# Mutating an antibody Fv against an archaeal EF-Tu-like domain

The starting design was an antibody Fv modelled against the strands and adjoining loops of a translation elongation factor EFTu-like domain-containing protein from unclassified archaea.

Target sequence: MGEFLIQSPFADGDEMVLQGIVQSGTVYIGTRLKLIGVEAAVISIEQFNKKISSASQGMNVGLRIKRVKDAEHLSDKIVEF

Starting design: VH: QVQLQQSRAELARPGASVKMSCKASGYTYRYTDMQWVKQRPGQALEWIGYIFPGNGYAKNNQKFKDKATLTADKSSSTAYMQLSSLTSDDSAVYYCARPGGEREYWGQGTTLTVSS VL: DIVLTQSPAILSVTPGDSVSLSCRASQSINNMLHWYQQRSHESPRLLITYVSDLLSGIPSRFSGNGSGTDFTLNINSVETEDFGMYFCQQDYYGRYTFGGGTKLEIK

Structure prediction before any mutation:
Amino acid sequence: MGEFLIQSPFADGDEMVLQGIVQSGTVYIGTRLKLIGVEAAVISIEQFNKKISSASQGMNVGLRIKRVKDAEHLSDKIVEF
Amino acid sequence: QVQLQQSRAELARPGASVKMSCKASGYTYRYTDMQWVKQRPGQALEWIGYIFPGNGYAKNNQKFKDKATLTADKSSSTAYMQLSSLTSDDSAVYYCARPGGEREYWGQGTTLTVSS
Amino acid sequence: DIVLTQSPAILSVTPGDSVSLSCRASQSINNMLHWYQQRSHESPRLLITYVSDLLSGIPSRFSGNGSGTDFTLNINSVETEDFGMYFCQQDYYGRYTFGGGTKLEIK
Repeated sequence: MGEFLIQSPFADGDEMVLQGIVQSGTVYIGTRLKLIGVEAAVISIEQFNKKISSASQGMNVGLRIKRVKDAEHLSDKIVEF
Repeated sequence: QVQLQQSRAELARPGASVKMSCKASGYTYRYTDMQWVKQRPGQALEWIGYIFPGNGYAKNNQKFKDKATLTADKSSSTAYMQLSSLTSDDSAVYYCARPGGEREYWGQGTTLTVSS
Repeated sequence: DIVLTQSPAILSVTPGDSVSLSCRASQSINNMLHWYQQRSHESPRLLITYVSDLLSGIPSRFSGNGSGTDFTLNINSVETEDFGMYFCQQDYYGRYTFGGGTKLEIK
């Protein structure tokens, strides 16, 4: 169980990147984020233009997911995983 | 080639406000923020804050919450910083910076001189 | 706020010497520690991210190590272009702070 603060979502075709900061827990590839009204699985984790396998608390990373509707309202929100 | 072009040097009087700019070219603003950093002569770097130009999400160092206002214009790839209620302590070089690709890019700096 | 304390404040060396620069954090910051170089009259330059990851184009004589609160930048066989200021920086939880710097100068 963990929390992720979303700074900014970025659309990328059929996918999107949620740039943000891990508040607690550890995010792995395949981790399911509880977004508003939907869950999304993390496809990849990016840090300074490198792909990494996990992100622990305090890290600032981009979480790539399949594009979800209304994700642009997620800025400055904390989501659970 | 990525470039961050900052606005020209400013001379201001105490109590005034100034607005500086930082224009990015050579790549998209996607996935990264624009950061602002202060450096007084011979001193360490101080983080002012950052802004995500696409949605305007910004966070300031608490030390600068009443001093610096960060804004951006997505259509022109330009970030702005306004400094208010200027004092001599605000005399410094101000840098913008952002990560991109394989390195971090820095503007050339904007020198602000506040004098009576 | 997380305070980064750099030591020594000044390091006077001859080209060819090997040196280590210290950065100590006031609390654990995981691996969120980065190193910058700033030559006289230039913008800062990022050398190392996440303790030990050299950026592309940075000479291999630079290396970093450490964990938790104690971090080190190593310069193996200092060259004349290496003189200048070195800053550590952390971004744990997105709250950035810089160290006070170490000046590397020619003896």

Numbering ran sequentially along each chain, and binder residues are marked VH or VL. CDR-H1 and CDR-H2 covered the target's Q7 to D12 stretch, together with V17 and Q19. CDR-L1 and CDR-L3 met target Q23 and S56 to M59, while VH P99, VL L46 and VL L55 gathered around target F48. All structures and binding effects described here were computed, not measured. Each design was compared with the template, the best design up to that point.

## VL Y50 to E

Mutating VL Y to E at position 50 was predicted to leave binding about the same, so the template stayed. The tyrosine had rested on target Q47, whereas glutamate only grazed Q47 and M59. Packing around target F48 thinned, but new hydrogen bonds elsewhere, to target D76 and Q57, may have compensated.

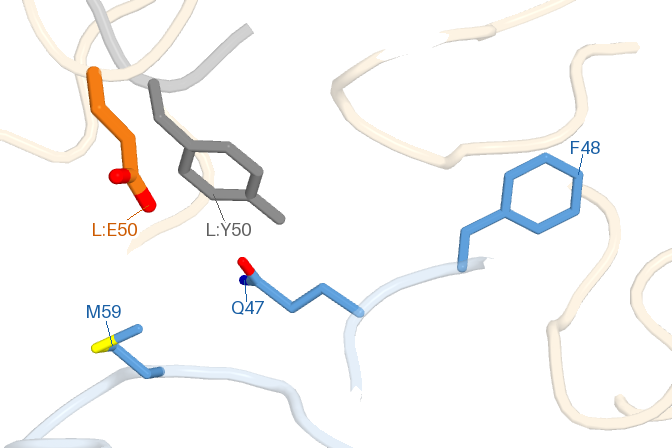
VL Y50 to E, with the old side chain in gray, the new one in orange, and target Q47, F48 and M59 in blue. These views use one predicted model apiece and draw its polar contacts as dashes; the text follows the consensus of the predictions, so the two can differ.

## VH R103 to I and VL D53 to W

VH R to I at position 103, with VL D to W at position 53, was predicted to impair binding greatly. The charged originals had skimmed target F48 and K50, respectively, and neither hydrophobic replacement found a steady partner. The Fv shifted, losing hydrogen bonds to target Q7 and S56.

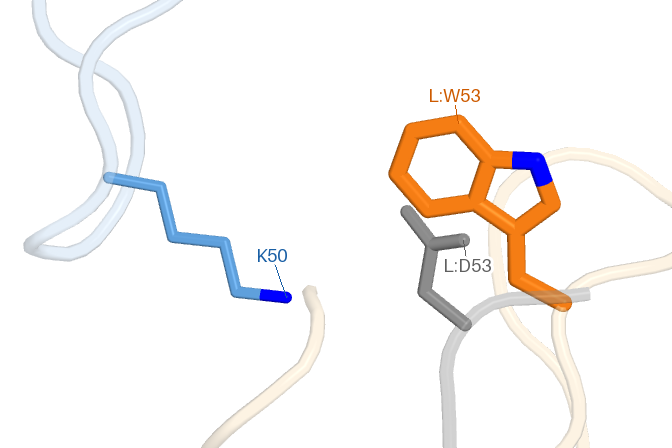
VL D53 to W beside target K50.

## VH R30 to E, VH Y57 to L and VL G94 to M

Combining VH R to E at position 30, VH Y to L at position 57 and VL G to M at position 94 was predicted to impair binding severely. No reliable pose emerged. An acid had replaced the salt-bridge partner of target D12, the ring against target Q7 and D76 was gone, and bulk had been added near target I21. Any of these could have contributed.

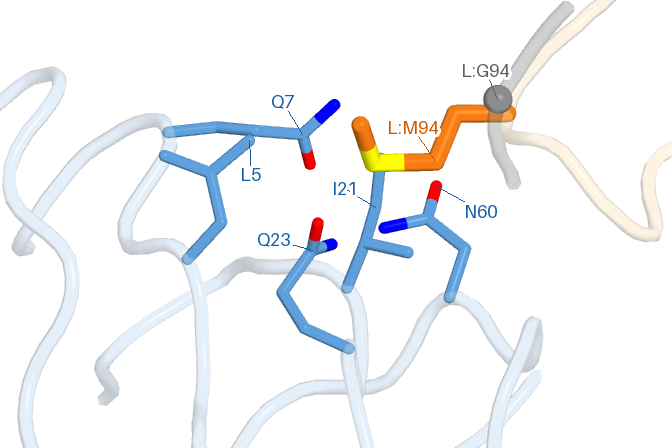
VL G94 to M, laid onto the earlier design's pose, with target L5, Q7, I21, Q23 and N60.

## VH F52 to V and VH E104 to D

In VH, F to V at position 52 and E to D at position 104 were together predicted to impair binding greatly. The complex could not be placed with confidence. The phenylalanine had lain against target Q7, S8, F10 and Q19, while the glutamate had only brushed F48, making loss of the ring the likelier cause.

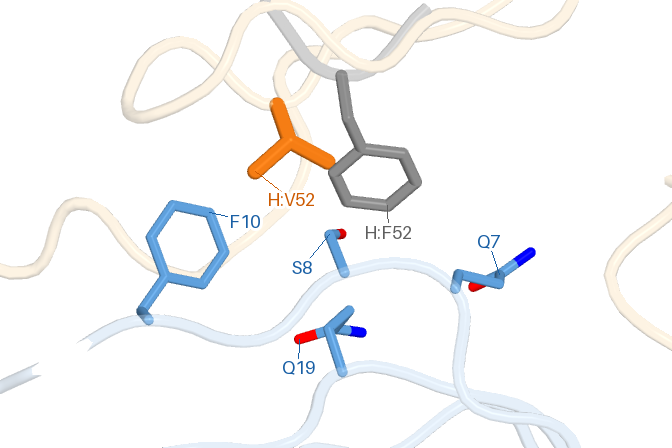
VH F52 to V among target Q7, S8, F10 and Q19.

## VH N55 to H and VL Y92 to H

The design with VH N to H at position 55 and VL Y to H at position 92 was predicted to impair binding. The compact asparagine had hydrogen-bonded to target S8, S75 and the Q7 backbone. Histidine instead bonded to the P9 backbone and leaned on P9 and E72, plausibly a poor exchange. VL H92 stayed against target G58, but neighbouring VL Y93 lost its bond to the target's Q23 backbone.

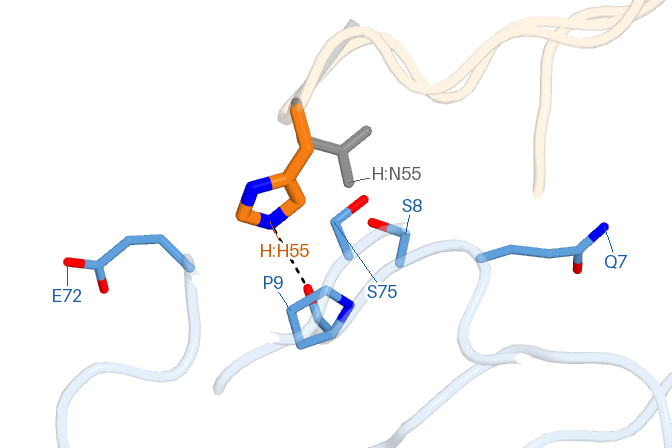
VH N55 to H with target Q7, S8, P9, E72 and S75.

## VH G101 to A

On its own, VH G to A at position 101 was predicted to impair binding greatly. Glycine had lightly touched target F48 and N49, and alanine grazed only F48. VL L46 and VL L55 came away from F48, and VL N30 lost its bond to target S56. The loop may have needed glycine's small size or backbone freedom to seat the Fv.

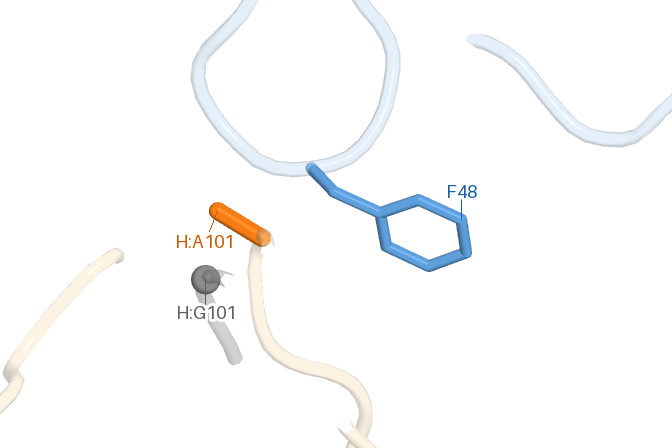
VH G101 to A near target F48, with the old binder laid onto the new pose.

## VL Y93 to V

Changing VL Y to V at position 93 was predicted to impair binding. Tyrosine had spanned target Q23, Q57 and G58, bonding to the backbones of Q23 and G58. Valine offered only a bond from its own backbone to Q23. The Fv moved and CDR-H2 lost bonds to target Q7 and S75, suggesting that the large ring helped set the overall orientation.

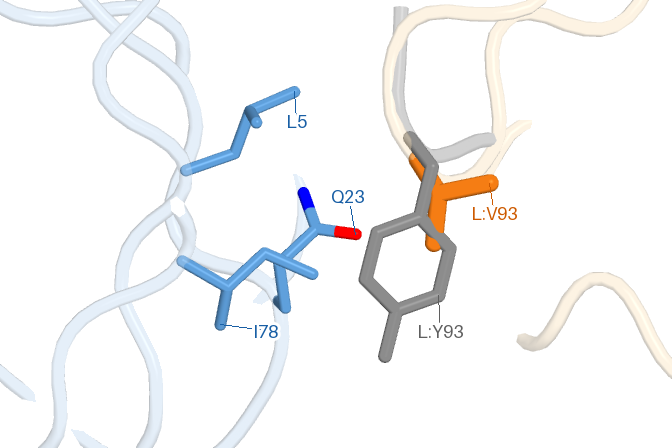
VL Y93 to V with target L5, Q23 and I78, the old binder laid onto the new pose.

## VH F52 to L

The single mutation VH F to L at position 52 was predicted to impair binding severely. As in the valine design, the pose was uncertain. Leucine preserved hydrophobicity, so the surface formed by target Q7, S8, F10 and Q19 appeared to need a flat aromatic ring.

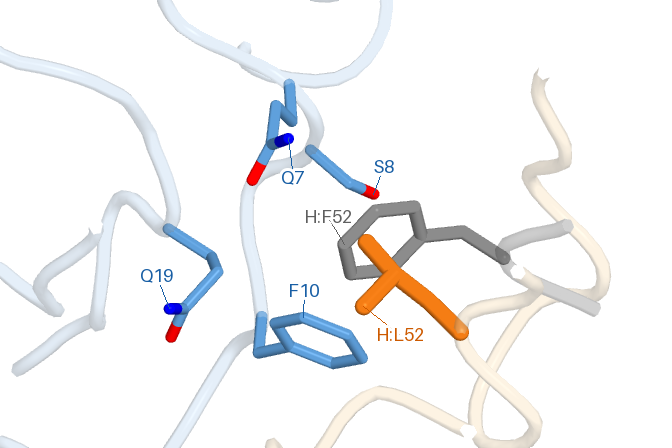
VH F52 to L among target Q7, S8, F10 and Q19.

## VH Y29 to I, VL Y50 to T and VL Y92 to S

Together, VH Y to I at position 29, VL Y to T at position 50 and VL Y to S at position 92 were predicted to impair binding greatly. These tyrosines had, respectively, brushed target F10 and rested on Q47 and G58. Shrinking them all perhaps removed too much contact surface, although no dependable pose was available to show this.

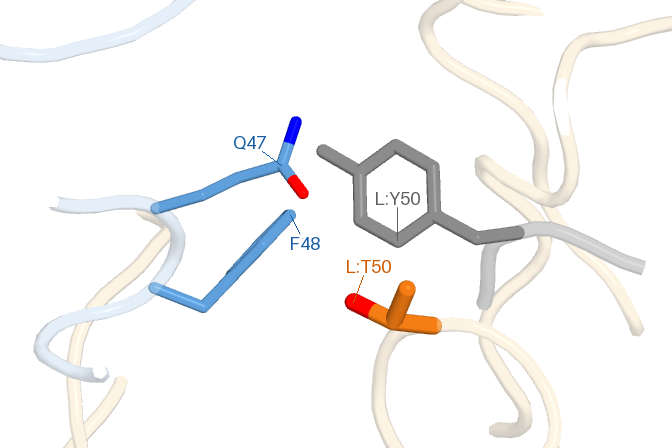
VL Y50 to T beside target Q47 and F48.

## VH F52 to Y

The single mutation VH F to Y at position 52 was predicted to improve binding, and this design became the template. The ring retained its packing against target Q7, S8, F10 and Q19 and gained a hydrogen bond to Q7. The VH Y31 backbone also bonded to target Q19. Unlike valine or leucine, tyrosine kept the aromatic face, and its hydroxyl probably suited this partly polar patch.

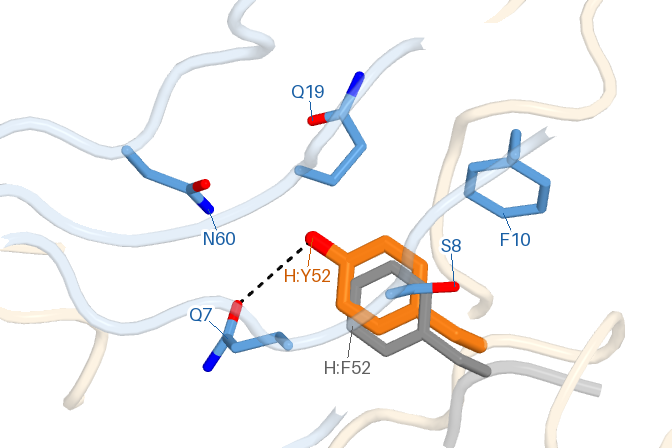
VH F52 to Y among target Q7, S8, F10, Q19 and N60.

## VH G100 to D, VL M32 to Q and VL L55 to I

Combining VH G to D at position 100, VL M to Q at position 32 and VL L to I at position 55 was predicted to improve binding, and all three entered the template. Glutamine kept methionine's packing against target M59, while its amide added bonds to the G58 and M59 backbones. VH position 100 still lacked a steady contact, and VL position 55 grazed target F48 before and after. Glutamine offered the most visible explanation, but was not tested alone.

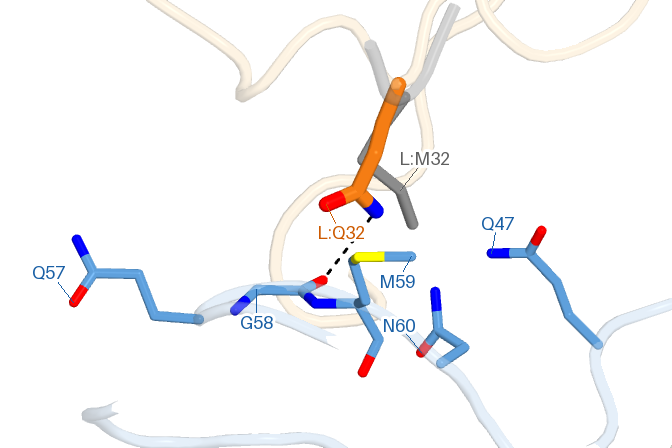
VL M32 to Q with target Q47, Q57, G58, M59 and N60.

## VH Y31 to D

Mutating VH Y to D at position 31 was predicted to impair binding severely. Tyrosine had covered target F10, V17 and Q19 and hydrogen-bonded to E46, whereas the aspartate design had no trustworthy pose. A short acid probably could not cover that hydrophobic patch and may have been repelled by E46.

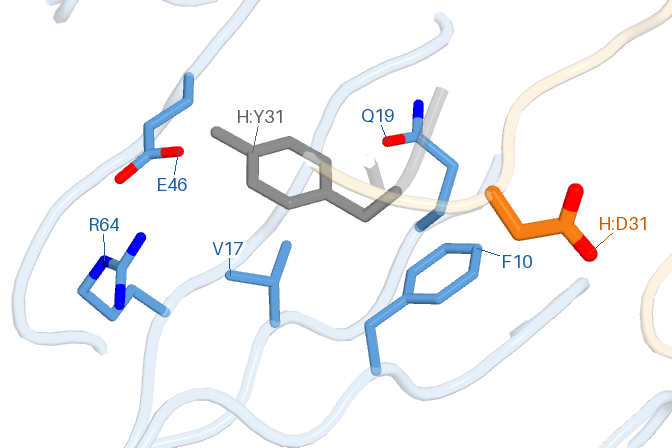
VH Y31 to D with target F10, V17, Q19, E46 and R64.

## VH E104 to F

VH E to F at position 104 was predicted to impair binding. In this template the glutamate already lay against target F48, and phenylalanine did the same without gaining another partner. VH Y52 lost its bond to target Q7 as VH Y29 gained one to Q19, an exchange that did not clearly explain the result.

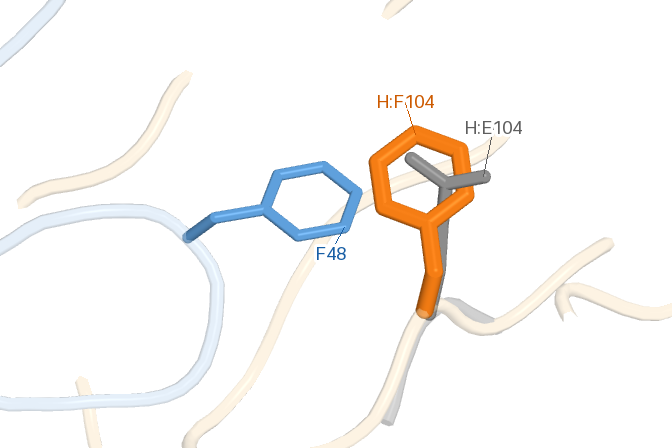
VH E104 to F beside target F48.

## VH Y31 to W, VH N55 to T and VL Y93 to N

The design carrying VH Y to W at position 31, VH N to T at position 55 and VL Y to N at position 93 was predicted to impair binding greatly. Tryptophan preserved contact with target F10, V17 and E46. Threonine kept the bond to target S8 and met F10, but lost Q7 and S75, while VL N93 retained only the backbone bond with target G58. The latter two mutations looked more disruptive, though their effects were not separated.

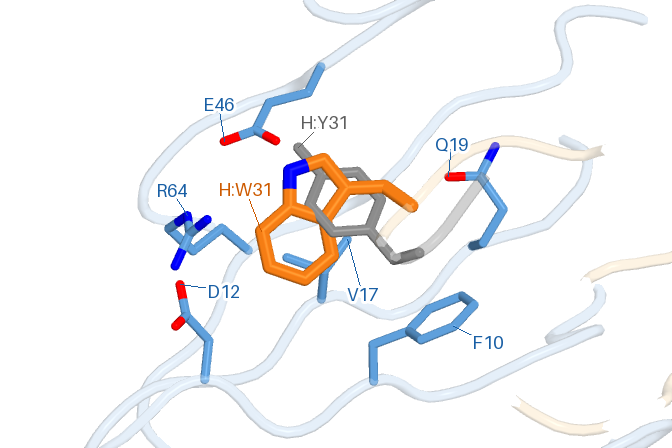
VH Y31 to W with target F10, D12, V17, Q19, E46 and R64.

## VH Y29 to K and VL D91 to S

Pairing VH Y to K at position 29 with VL D to S at position 91 was predicted to improve binding, and both were carried forward. Lysine came within light contact of target E46 and N49, where tyrosine had had no steady partner. Serine grazed target G58, and that position's backbone bond to N60 disappeared. VH Y50 gained packing against target Q7, yet VH Y52 and VL Q32 lost their hydrogen bonds to the target. Attraction between lysine and E46 may have helped, but the contacts explained the gain poorly.

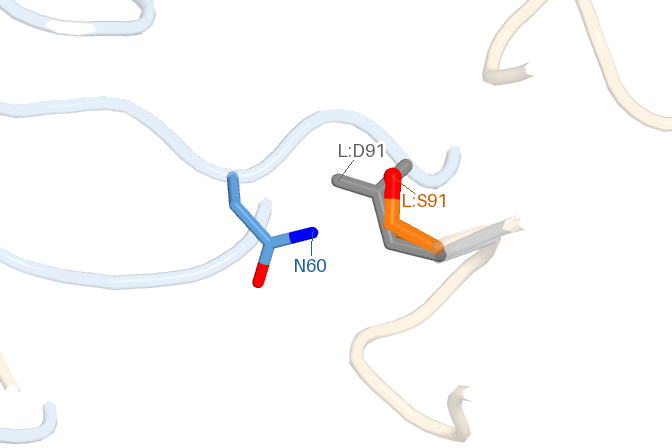
VL D91 to S beside target N60.

## VH K29 to Y and VH G101 to D

In VH, reverting K to Y at position 29 while changing G to D at position 101 was predicted to impair binding. Tyrosine settled against target N49, but the glycine's backbone bond to N49 gave way to a glancing contact. This agreed with the alanine design in suggesting a need for glycine, although removing the lysine could also have mattered.

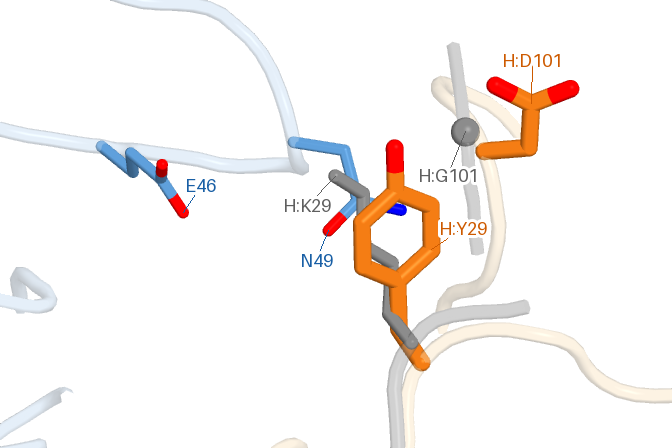
VH G101 to D and VH K29 to Y with target E46 and N49.

## VH R30 to K

With VH R to K at position 30, predicted binding was essentially unchanged, and the template kept arginine. By now this residue lay against target F10 rather than pairing with D12. Lysine made the same contact, presumably through its similarly long aliphatic stem.

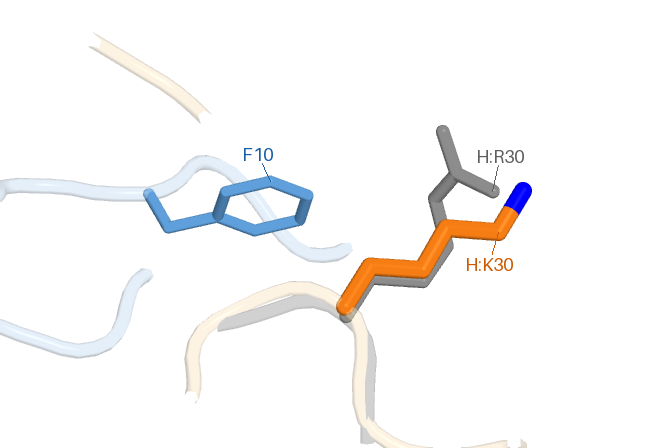
VH R30 to K beside target F10.

## VH Y57 to N and VL Y92 to Q

VH Y to N at position 57, together with VL Y to Q at position 92, was predicted to impair binding greatly. Asparagine bonded to target D76 and the Q7 backbone but lacked the ring's packing against them, while glutamine stayed on target G58. Nearby VH contacts with target Q7, S8 and Q19 were also lost. New hydrogen bonds elsewhere, to target Q7 and Q57, apparently could not replace the packing.

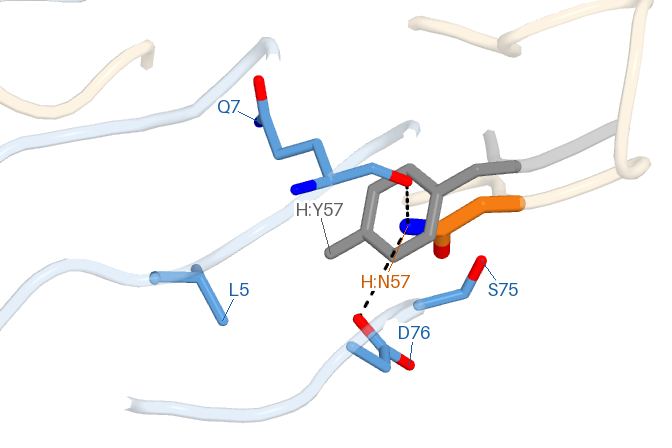
VH Y57 to N with target L5, Q7, S75 and D76.

## The final design and the target's preferences

The best design carried VH K29, Y52 and D100 with VL Q32, I55 and S91. Together these mutations were predicted to improve binding greatly over the start, and the interface was modelled with confidence.

Final design: VH: QVQLQQSRAELARPGASVKMSCKASGYTKRYTDMQWVKQRPGQALEWIGYIYPGNGYAKNNQKFKDKATLTADKSSSTAYMQLSSLTSDDSAVYYCARPDGEREYWGQGTTLTVSS VL: DIVLTQSPAILSVTPGDSVSLSCRASQSINNQLHWYQQRSHESPRLLITYVSDLISGIPSRFSGNGSGTDFTLNINSVETEDFGMYFCQQSYYGRYTFGGGTKLEIK

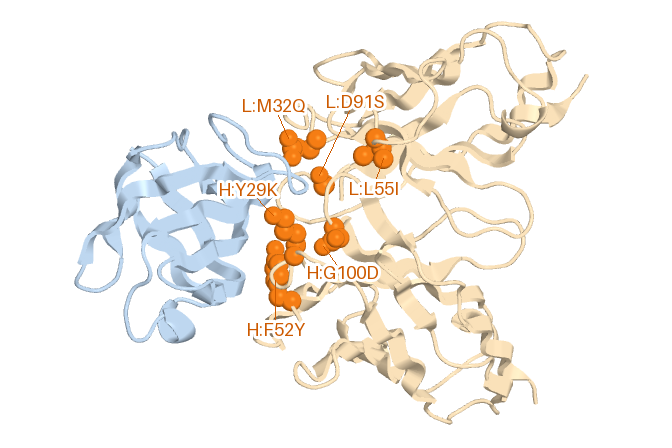
The whole final complex, with the target in pale blue, the binder in pale orange and side chains that differ from the start as orange spheres.

The predictions favored tyrosines spread across the target's strands: VH Y31 over F10, V17 and Q19, VH Y52 over Q7, S8 and Q19, VH Y57 against Q7 and D76, and VL Y93 across Q23, Q57 and G58. Tyrosine at VH position 52 was the only improvement traced to a single mutation. Evidence from combined mutations also supported asparagine at VH position 55, bonding to target Q7, S8 and S75.

Beside target F48 and N49, the predictions favored glycine at VH position 101 and glutamate over phenylalanine at VH position 104. There was room for either arginine or lysine at VH position 30, and for tyrosine or glutamate at VL position 50. They disfavored enlarging that glycine or exchanging the central rings for smaller aliphatic or polar side chains, even where hydrogen bonds survived.